Minibinder design against a PadR-family domain from a Planctomycetota bacterium

The target was a protein from a Planctomycetota bacterium, annotated as containing the N-terminal domain of a PadR transcription regulator. The sequence used may represent just one domain of that protein.

Target sequence: MNLQPLVLALLEGGPLYGYLIAQRARKKAGLKWEEGTLYPLLHKMERGGLVRSEWREAPGERRRKYYALTRSGHAALAGARTDWREQVKAVSRILLGGRHADAR

The site spanned helices, strands and loops. The target's helices supplied Gly18, Tyr19, Tyr39, Pro40 and His43, its strands supplied Trp55, Arg64, Lys65 and Tyr67, and its loops supplied Tyr17, Glu35, Gly36, Arg62 and Arg63.

Starting binder, 66 residues: MDPHVRKQMLILLRWRDKDGLPPEYIEEYLLDVVDATEDPGQRAGLERYYALFREDPEAVRRAVNA

This is the structural model for those sequences.
Amino acid sequence: MNLQPLVLALLEGGPLYGYLIAQRARKKAGLKWEEGTLYPLLHKMERGGLVRSEWREAPGERRRKYYALTRSGHAALAGARTDWREQVKAVSRILLGGRHADAR
Amino acid sequence: MDPHVRKQMLILLRWRDKDGLPPEYIEEYLLDVVDATEDPGQRAGLERYYALFREDPEAVRRAVNA
Repeated sequence: MNLQPLVLALLEGGPLYGYLIAQRARKKAGLKWEEGTLYPLLHKMERGGLVRSEWREAPGERRRKYYALTRSGHAALAGARTDWREQVKAVSRILLGGRHADAR
Repeated sequence: MDPHVRKQMLILLRWRDKDGLPPEYIEEYLLDVVDATEDPGQRAGLERYYALFREDPEAVRRAVNA
């Protein structure tokens, strides 16, 4: 399963650090992401220009690396949502017998 | 070793054993985990074993296997 679109969606509301990204995936959808998968994915996404990161330090707190969507990241998220909607439509025609699929 | 601390050290060791994971992932991850850990004894253990991991990761490997 490609986790990249989900990470993009979780970052849409603003910058997050890696642990919080994983926590929100679990809370919103029950997804348990392995640390060995998420952190390398974030790095790959940054190399690809979809996110950028910044170390931030609040008073009295340890520094954390926050990730935020770039302009390319927002575009990729929009494309991923479109692709997902088409996939659901196509799968539903076969799996659900057209119950919610457009007969057209 | 505390089970929570042991789990985290095993993750760090696994990442180190796999070629290609940059050291910054290890620091980034551990900082996140320490802040997410509420128990003071577990936090102290994480900090202690992370410091050991940076200096002598094989000592950490021996400790998790003891």

The starting minibinder met the target mainly through its second helix, with further contacts from the first helix, the loop between them and the third helix. Each mutant was built on, and compared with, the best design up to that point, called the parent sequence. All structures and effects on binding described here were computational predictions, and none was measured.

1. When p.Asp35Val was introduced into the starting binder, predicted binding held steady. Asp35, in the second helix, had rested against the target's Arg62 and Arg64 and formed a salt bridge with Arg64. Valine kept only the packing on Arg64. The binder's Arg43 also ceased to lie near the target's Arg62, so relief of that like-charge repulsion may have offset the lost bridge. The parent sequence stayed the same.

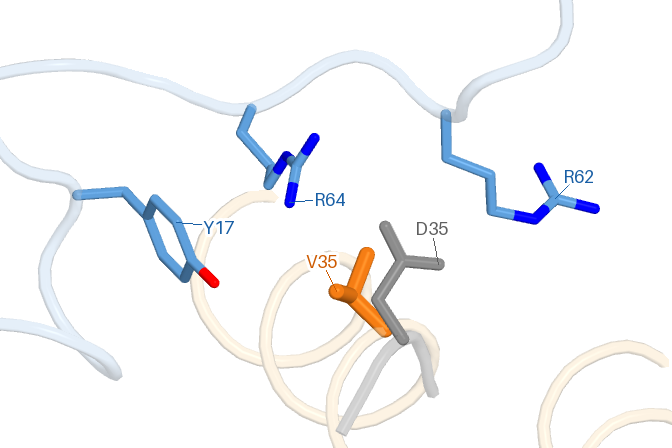
The p.Asp35Val swap beside the target's Tyr17, Arg62 and Arg64, with the old side chain in gray, the new one in orange and target residues in blue. Dashes in these pictures mark polar contacts in a single prediction; the discussion ignores those that don't recur across predictions.

2. The model indicated that p.Gly20Ser together with p.Tyr25Asp strengthened the interface. In the binder's loop, Gly20 had made no lasting contact, whereas serine lay against the target's Pro40. In the second helix, Tyr25 had packed on the target's Pro40 and His43 and hydrogen-bonded to His43. Aspartate gave up the packing, kept the hydrogen bond and added a salt bridge to the target's Lys65. Other contacts shifted too, with the binder's Lys7 pairing with the target's Glu35 and the binder's Glu28 losing its hydrogen bond to the target's Tyr67. An acid plausibly suited this basic part of the site, but neither swap was tested alone, so the credit could not be divided. Both entered the parent sequence.

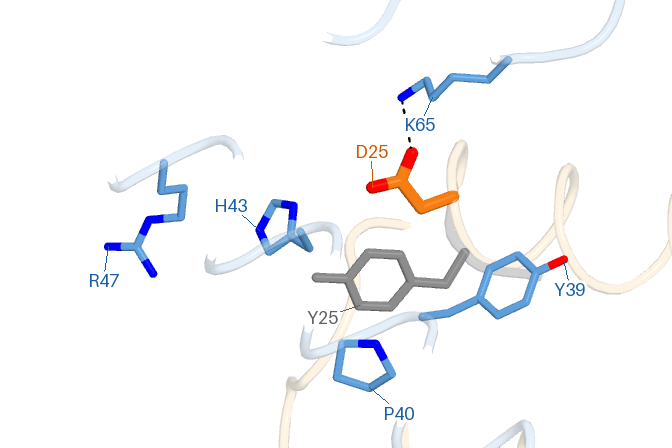
The p.Tyr25Asp swap with the target's Tyr39, Pro40, His43, Arg47 and Lys65.

3. The predicted effect of p.Leu21Gln was much weaker binding. Leu21 reached from the binder's loop onto the target's Tyr39, Pro40 and His43, a set of rings well suited to a nonpolar side chain. Glutamine only grazed Pro40. The neighboring Pro22 also came away from the target's His43, and the binder's Lys7 lost its salt bridge. New contacts from the binder's Asp25 and Glu28 evidently did not compensate, suggesting that leucine served as a hydrophobic anchor. Leu21 was retained.

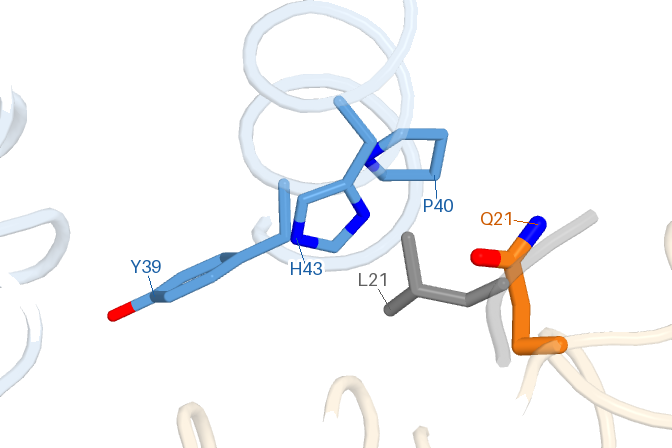
The p.Leu21Gln swap with the target's Tyr39, Pro40 and His43.

4. Our calculations indicated that p.Glu28Asp favored complex formation. Glu28, in the second helix, had packed on the target's Trp55 and Lys65, formed a salt bridge with Arg62 and hydrogen-bonded to the Lys65 backbone. Aspartate, shorter by a methylene group, kept all of this except the packing on Lys65. Meanwhile the binder's Asp25 settled against that lysine, and the binder's Glu24 gained a salt bridge to the target's Arg63. The shorter acid may have let the helix seat more snugly while supplying the same charge. This mutant became the parent sequence.

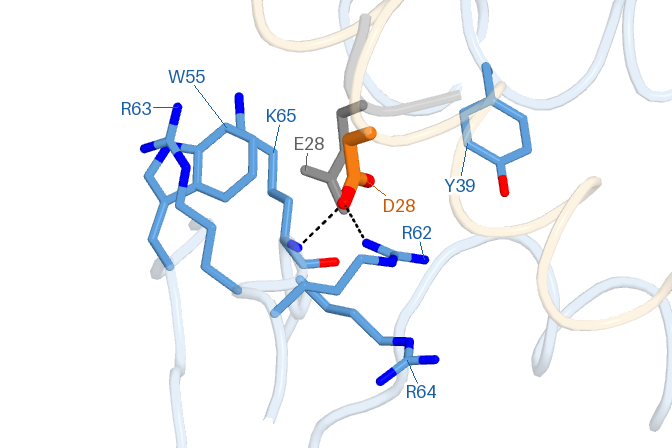
The p.Glu28Asp swap with the target's Tyr39, Trp55, Arg62, Arg63, Arg64 and Lys65.

5. With p.Lys7Arg, the binder was predicted to grip the target about as well as before. In this comparison Lys7, in the first helix, only brushed the target's Glu34, while arginine formed a salt bridge with the target's Glu35. Ion pairs at the edge of an interface compete with water and often add little, which may explain the flat result. The swap was not carried forward.

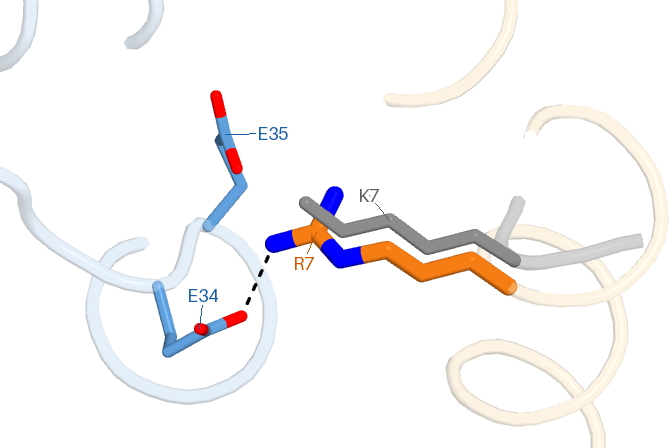
The p.Lys7Arg swap near the target's Glu34 and Glu35.

6. When p.Asp28Arg and p.Ala36Arg were introduced together into the second helix, predicted binding declined. Arg28 still touched the target's Trp55, but it lost the aspartate's salt bridge and backbone hydrogen bond and placed a positive charge beside the target's Arg62 and Arg63. Arg36 kept the alanine's contact with the target's Tyr19 and added a salt bridge to the target's Glu35. The binder's Asp32 also lost its hold on the target's Tyr17, Tyr19 and Tyr39. Charge repulsion at position 28 was a plausible cause, although the paired swaps could not be judged separately. Neither was kept.

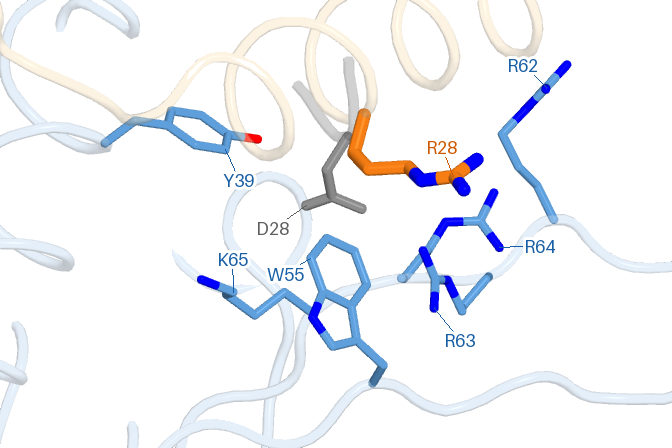
The p.Asp28Arg swap with the target's Tyr39, Trp55, Arg62, Arg63, Arg64 and Lys65.

7. According to the model, p.Arg54Lys left the interface intact. This position lay in the binder's third helix, where neither arginine nor lysine made a persistent contact with the target. A swap that preserved charge away from the site had little opportunity to matter, and the parent sequence kept Arg54.

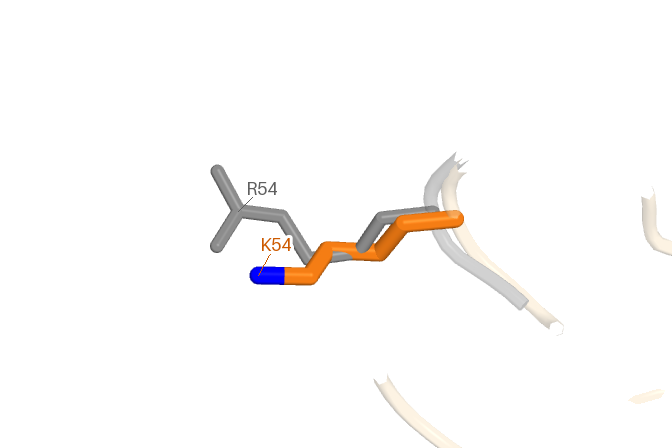
The p.Arg54Lys swap, with no target residue near enough to be drawn.

8. The computed effect of p.Glu24Phe was far weaker binding. Glu24, early in the second helix, had lain against the target's Trp55 while forming a salt bridge with Arg63. The phenylalanine mutant could not be placed on the target with confidence, so its contacts could not be read. Loss of the negative charge, the bulk of the ring or both may have been responsible. Glu24 stayed.

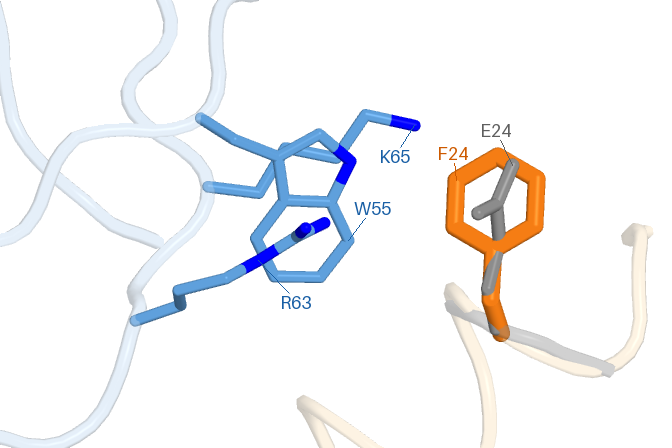
The p.Glu24Phe swap with the target's Trp55, Arg63 and Lys65.

9. Our calculations indicated that p.Tyr29Met strongly disfavored complex formation. Tyr29, in the middle of the second helix, had packed against the target's Glu35 and Tyr39. With methionine, the model again found no reliable binding arrangement. A flexible chain may have been a poor substitute for a flat, rigid ring beside the target's tyrosine, but there were no dependable new contacts to confirm this. The parent sequence kept Tyr29.

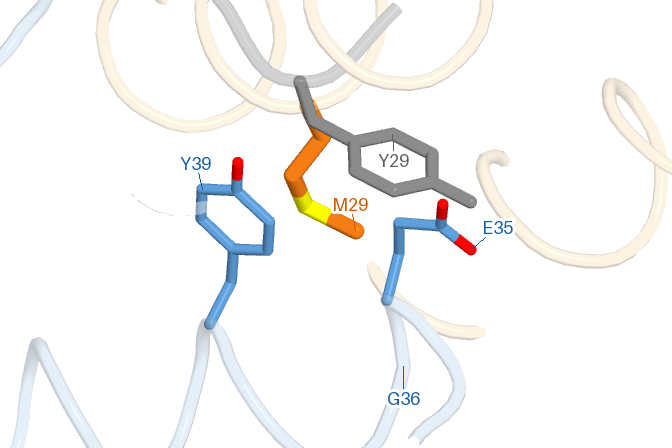
The p.Tyr29Met swap with the target's Glu35, Gly36 and Tyr39.

10. With p.Val33Tyr, the binder's predicted grip was about the same. Val33, in the second helix, had only skimmed the target's Tyr19, and tyrosine made similarly slight contact with the target's Glu35. The binder's Gln8 and Ile11 picked up contacts with that glutamate as the binder's Tyr29 let go of it. Position 33 appeared to sit at the rim, with room for a large ring but little to gain from one. The swap was not adopted.

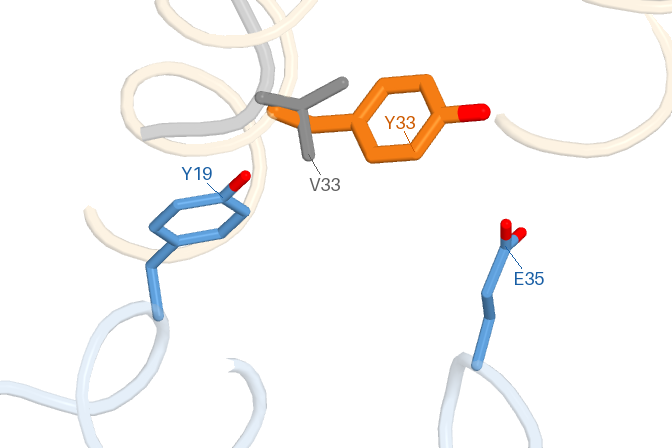
The p.Val33Tyr swap near the target's Tyr19 and Glu35.

11. When p.Glu24Leu was introduced into the parent sequence, predicted binding fell sharply. Leucine preserved the glutamate's packing on the target's Trp55 but could not form its salt bridge with Arg63. The binder's Ser20 also left the target's Pro40, and the backbone of the binder's Leu31 lost a hydrogen bond to the target's Arg62. Taken with the phenylalanine mutant, this suggested that nonpolar contact was insufficient here and that the carboxylate mattered. Glu24 was again retained.

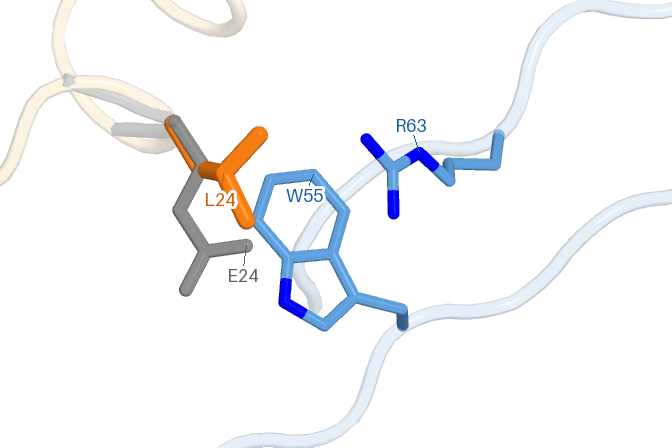
The p.Glu24Leu swap with the target's Trp55 and Arg63.

12. The model indicated that p.Val33Thr left the interface about as strong as before. Threonine resembles valine in shape but carries a hydroxyl group, and it made no regular contact with the target where valine had lightly touched the target's Tyr19. Together with the tyrosine mutant, this pointed to a position tolerant of changes in both size and polarity. The parent sequence was unchanged.

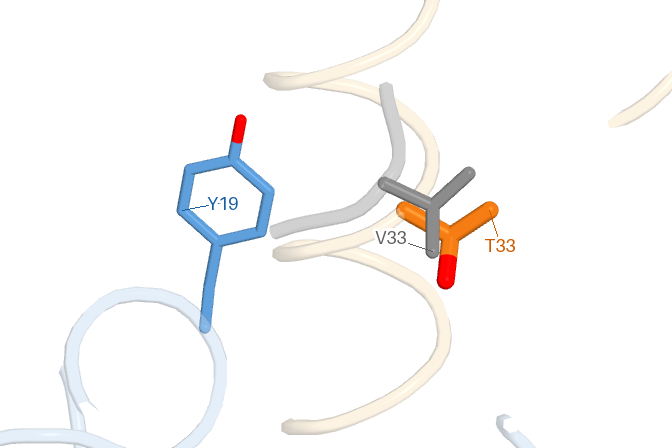
The p.Val33Thr swap near the target's Tyr19.

13. The predicted effect of p.Asp32Trp was a large loss of binding strength. From the second helix, Asp32 had packed on the target's Tyr17 and Tyr19, hydrogen-bonded to Tyr39 and formed salt bridges with Arg62 and Arg64. Tryptophan exchanged those polar interactions for broad packing on the target's Gly18, Tyr19, Glu35, Leu38, Tyr39 and Leu42. Farther away, the binder's Glu24 lost its bridge to the target's Arg63, and the binder's Trp15 and Ser20 also lost contacts. The added nonpolar surface apparently could not replace a well-placed charge, and the swap was dropped.

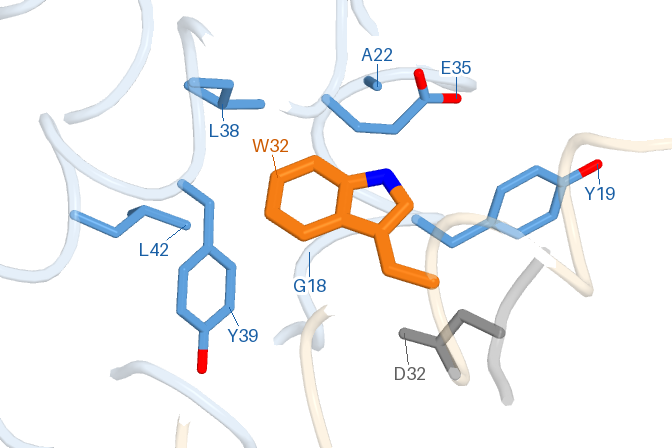
The p.Asp32Trp swap with the target's Gly18, Tyr19, Ala22, Glu35, Leu38, Tyr39 and Leu42.

14. Our calculations indicated that p.Trp15Phe favored complex formation. Trp15, in the first helix, had covered the target's Gly36, Tyr39 and Pro40 and donated a hydrogen bond to the Gly36 backbone. Phenylalanine packed only on Gly36 and Pro40, while the binder's Gln8 gained a hydrogen bond to the target's Glu35. The contacts alone did not clearly explain the gain, although a smaller ring may have fitted this glycine and proline surface more comfortably. Phe15 was carried into the parent sequence.

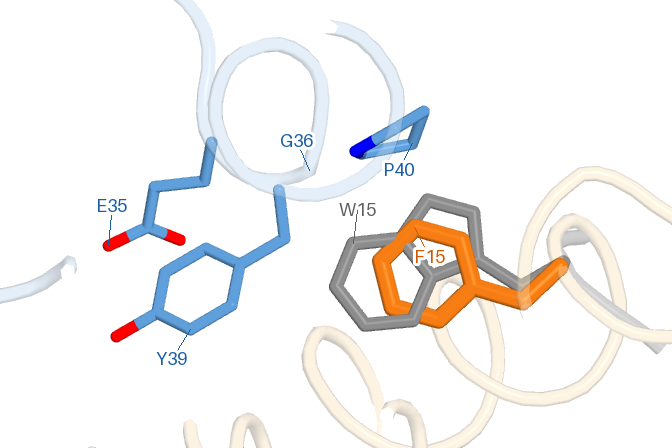
The p.Trp15Phe swap with the target's Glu35, Gly36, Tyr39 and Pro40.

15. With p.Asp32Val, the binder was predicted to grip the target far less well. Valine packed on the target's Tyr17, Tyr19 and Arg64, but it could reproduce neither the aspartate's hydrogen bond to Tyr39 nor its salt bridges to Arg62 and Arg64. The binder's Asp28 and Leu31 also lost their polar links to the target's Arg62. Since small and large nonpolar side chains had now fared alike here, the missing carboxylate was a likelier explanation than bulk. Asp32 was kept.

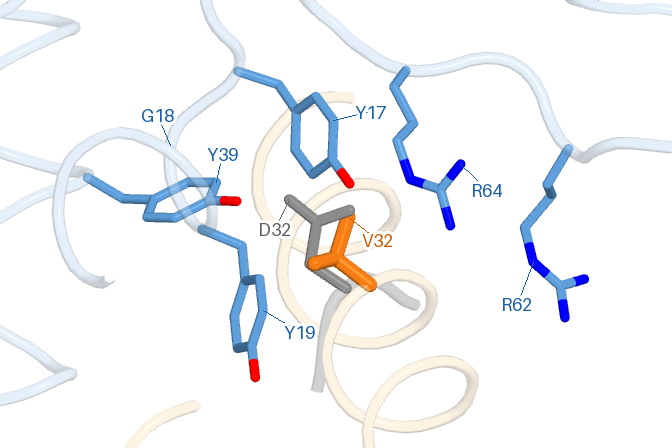
The p.Asp32Val swap with the target's Tyr17, Gly18, Tyr19, Tyr39, Arg62 and Arg64.

16. When p.Leu31Ile was introduced into the second helix, predicted binding dropped steeply. Leu31 had packed on the target's Arg62 and hydrogen-bonded to it through the binder's backbone. Isoleucine kept the packing but lost the hydrogen bond, and the binder's Asp28 and Asp32 lost their salt bridges to the same arginine. Isoleucine branches closer to the backbone than leucine does, which may have nudged Arg62 away from its partners. The parent sequence retained Leu31.

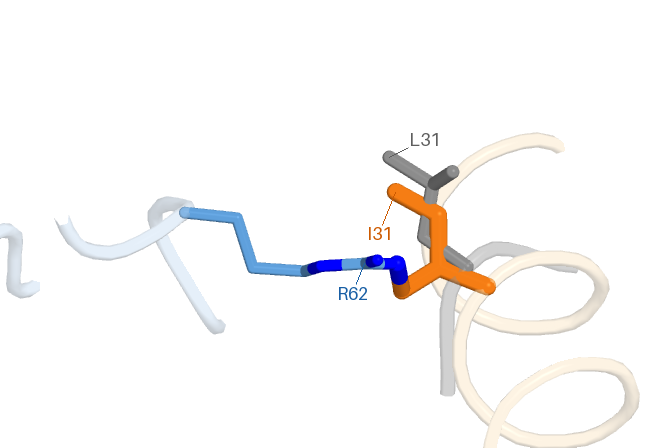
The p.Leu31Ile swap beside the target's Arg62.

17. The model indicated that p.Phe15Tyr neither strengthened nor weakened the interface appreciably. Like phenylalanine, tyrosine packed on the target's Gly36 and Pro40, and it added a hydrogen bond to the Gly36 backbone. The binder's Lys7, Ile11 and Tyr29 also gained packing around the target's Glu35 and Gly36. Tryptophan had made a similar hydrogen bond, so ring size seemed to matter more here than that bond did. Phe15 stayed.

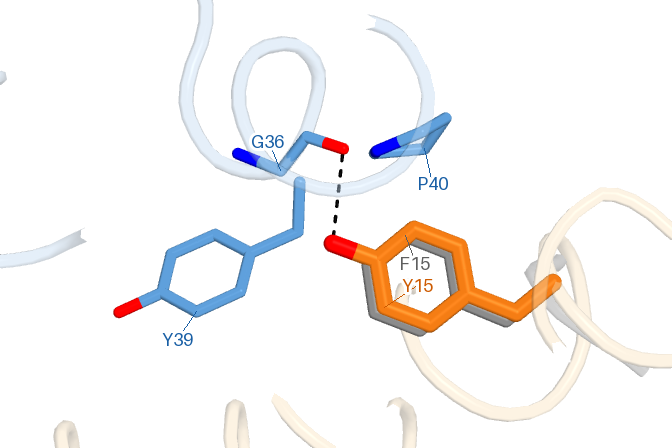
The p.Phe15Tyr swap with the target's Gly36, Tyr39 and Pro40.

The best design overall was mutant 14, which carried p.Trp15Phe, p.Gly20Ser, p.Tyr25Asp and p.Glu28Asp. Its predicted binding was far better than that of the starting binder, and its interface was modelled with confidence.

Final sequence: MDPHVRKQMLILLRFRDKDSLPPEDIEDYLLDVVDATEDPGQRAGLERYYALFREDPEAVRRAVNA

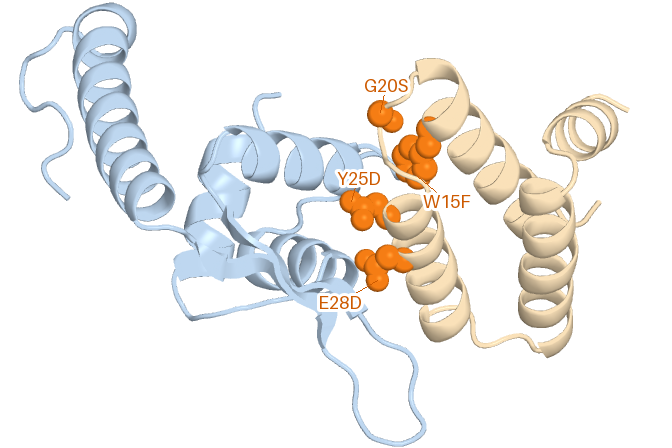
The whole final complex, with the target in pale blue, the binder in pale orange and side chains that differ from the start as orange spheres.

The predictions favored an acidic face on the binder's second helix, set against the target's Arg62, Arg63, Arg64 and Lys65. Glu24 and Asp32 had the strongest support, and aspartate was preferred to glutamate at position 28. Asp25 paired with the target's Lys65, although its benefit was seen only together with Ser20. Leu31 appeared to hold the target's Arg62 within reach of these acids.

Beside that charged region, the predictions favored nonpolar and aromatic packing on the target's Gly36, Tyr39, Pro40 and His43. This meant leucine at binder position 21, tyrosine at 29, and phenylalanine or tyrosine in preference to tryptophan at 15. Binder positions 7, 33, 35 and 54 tolerated the swaps tried. The changes to avoid, by these calculations, were nonpolar replacements for Glu24 or Asp32, polar glutamine at 21, methionine at 29, isoleucine at 31 and probably a positive charge at 28.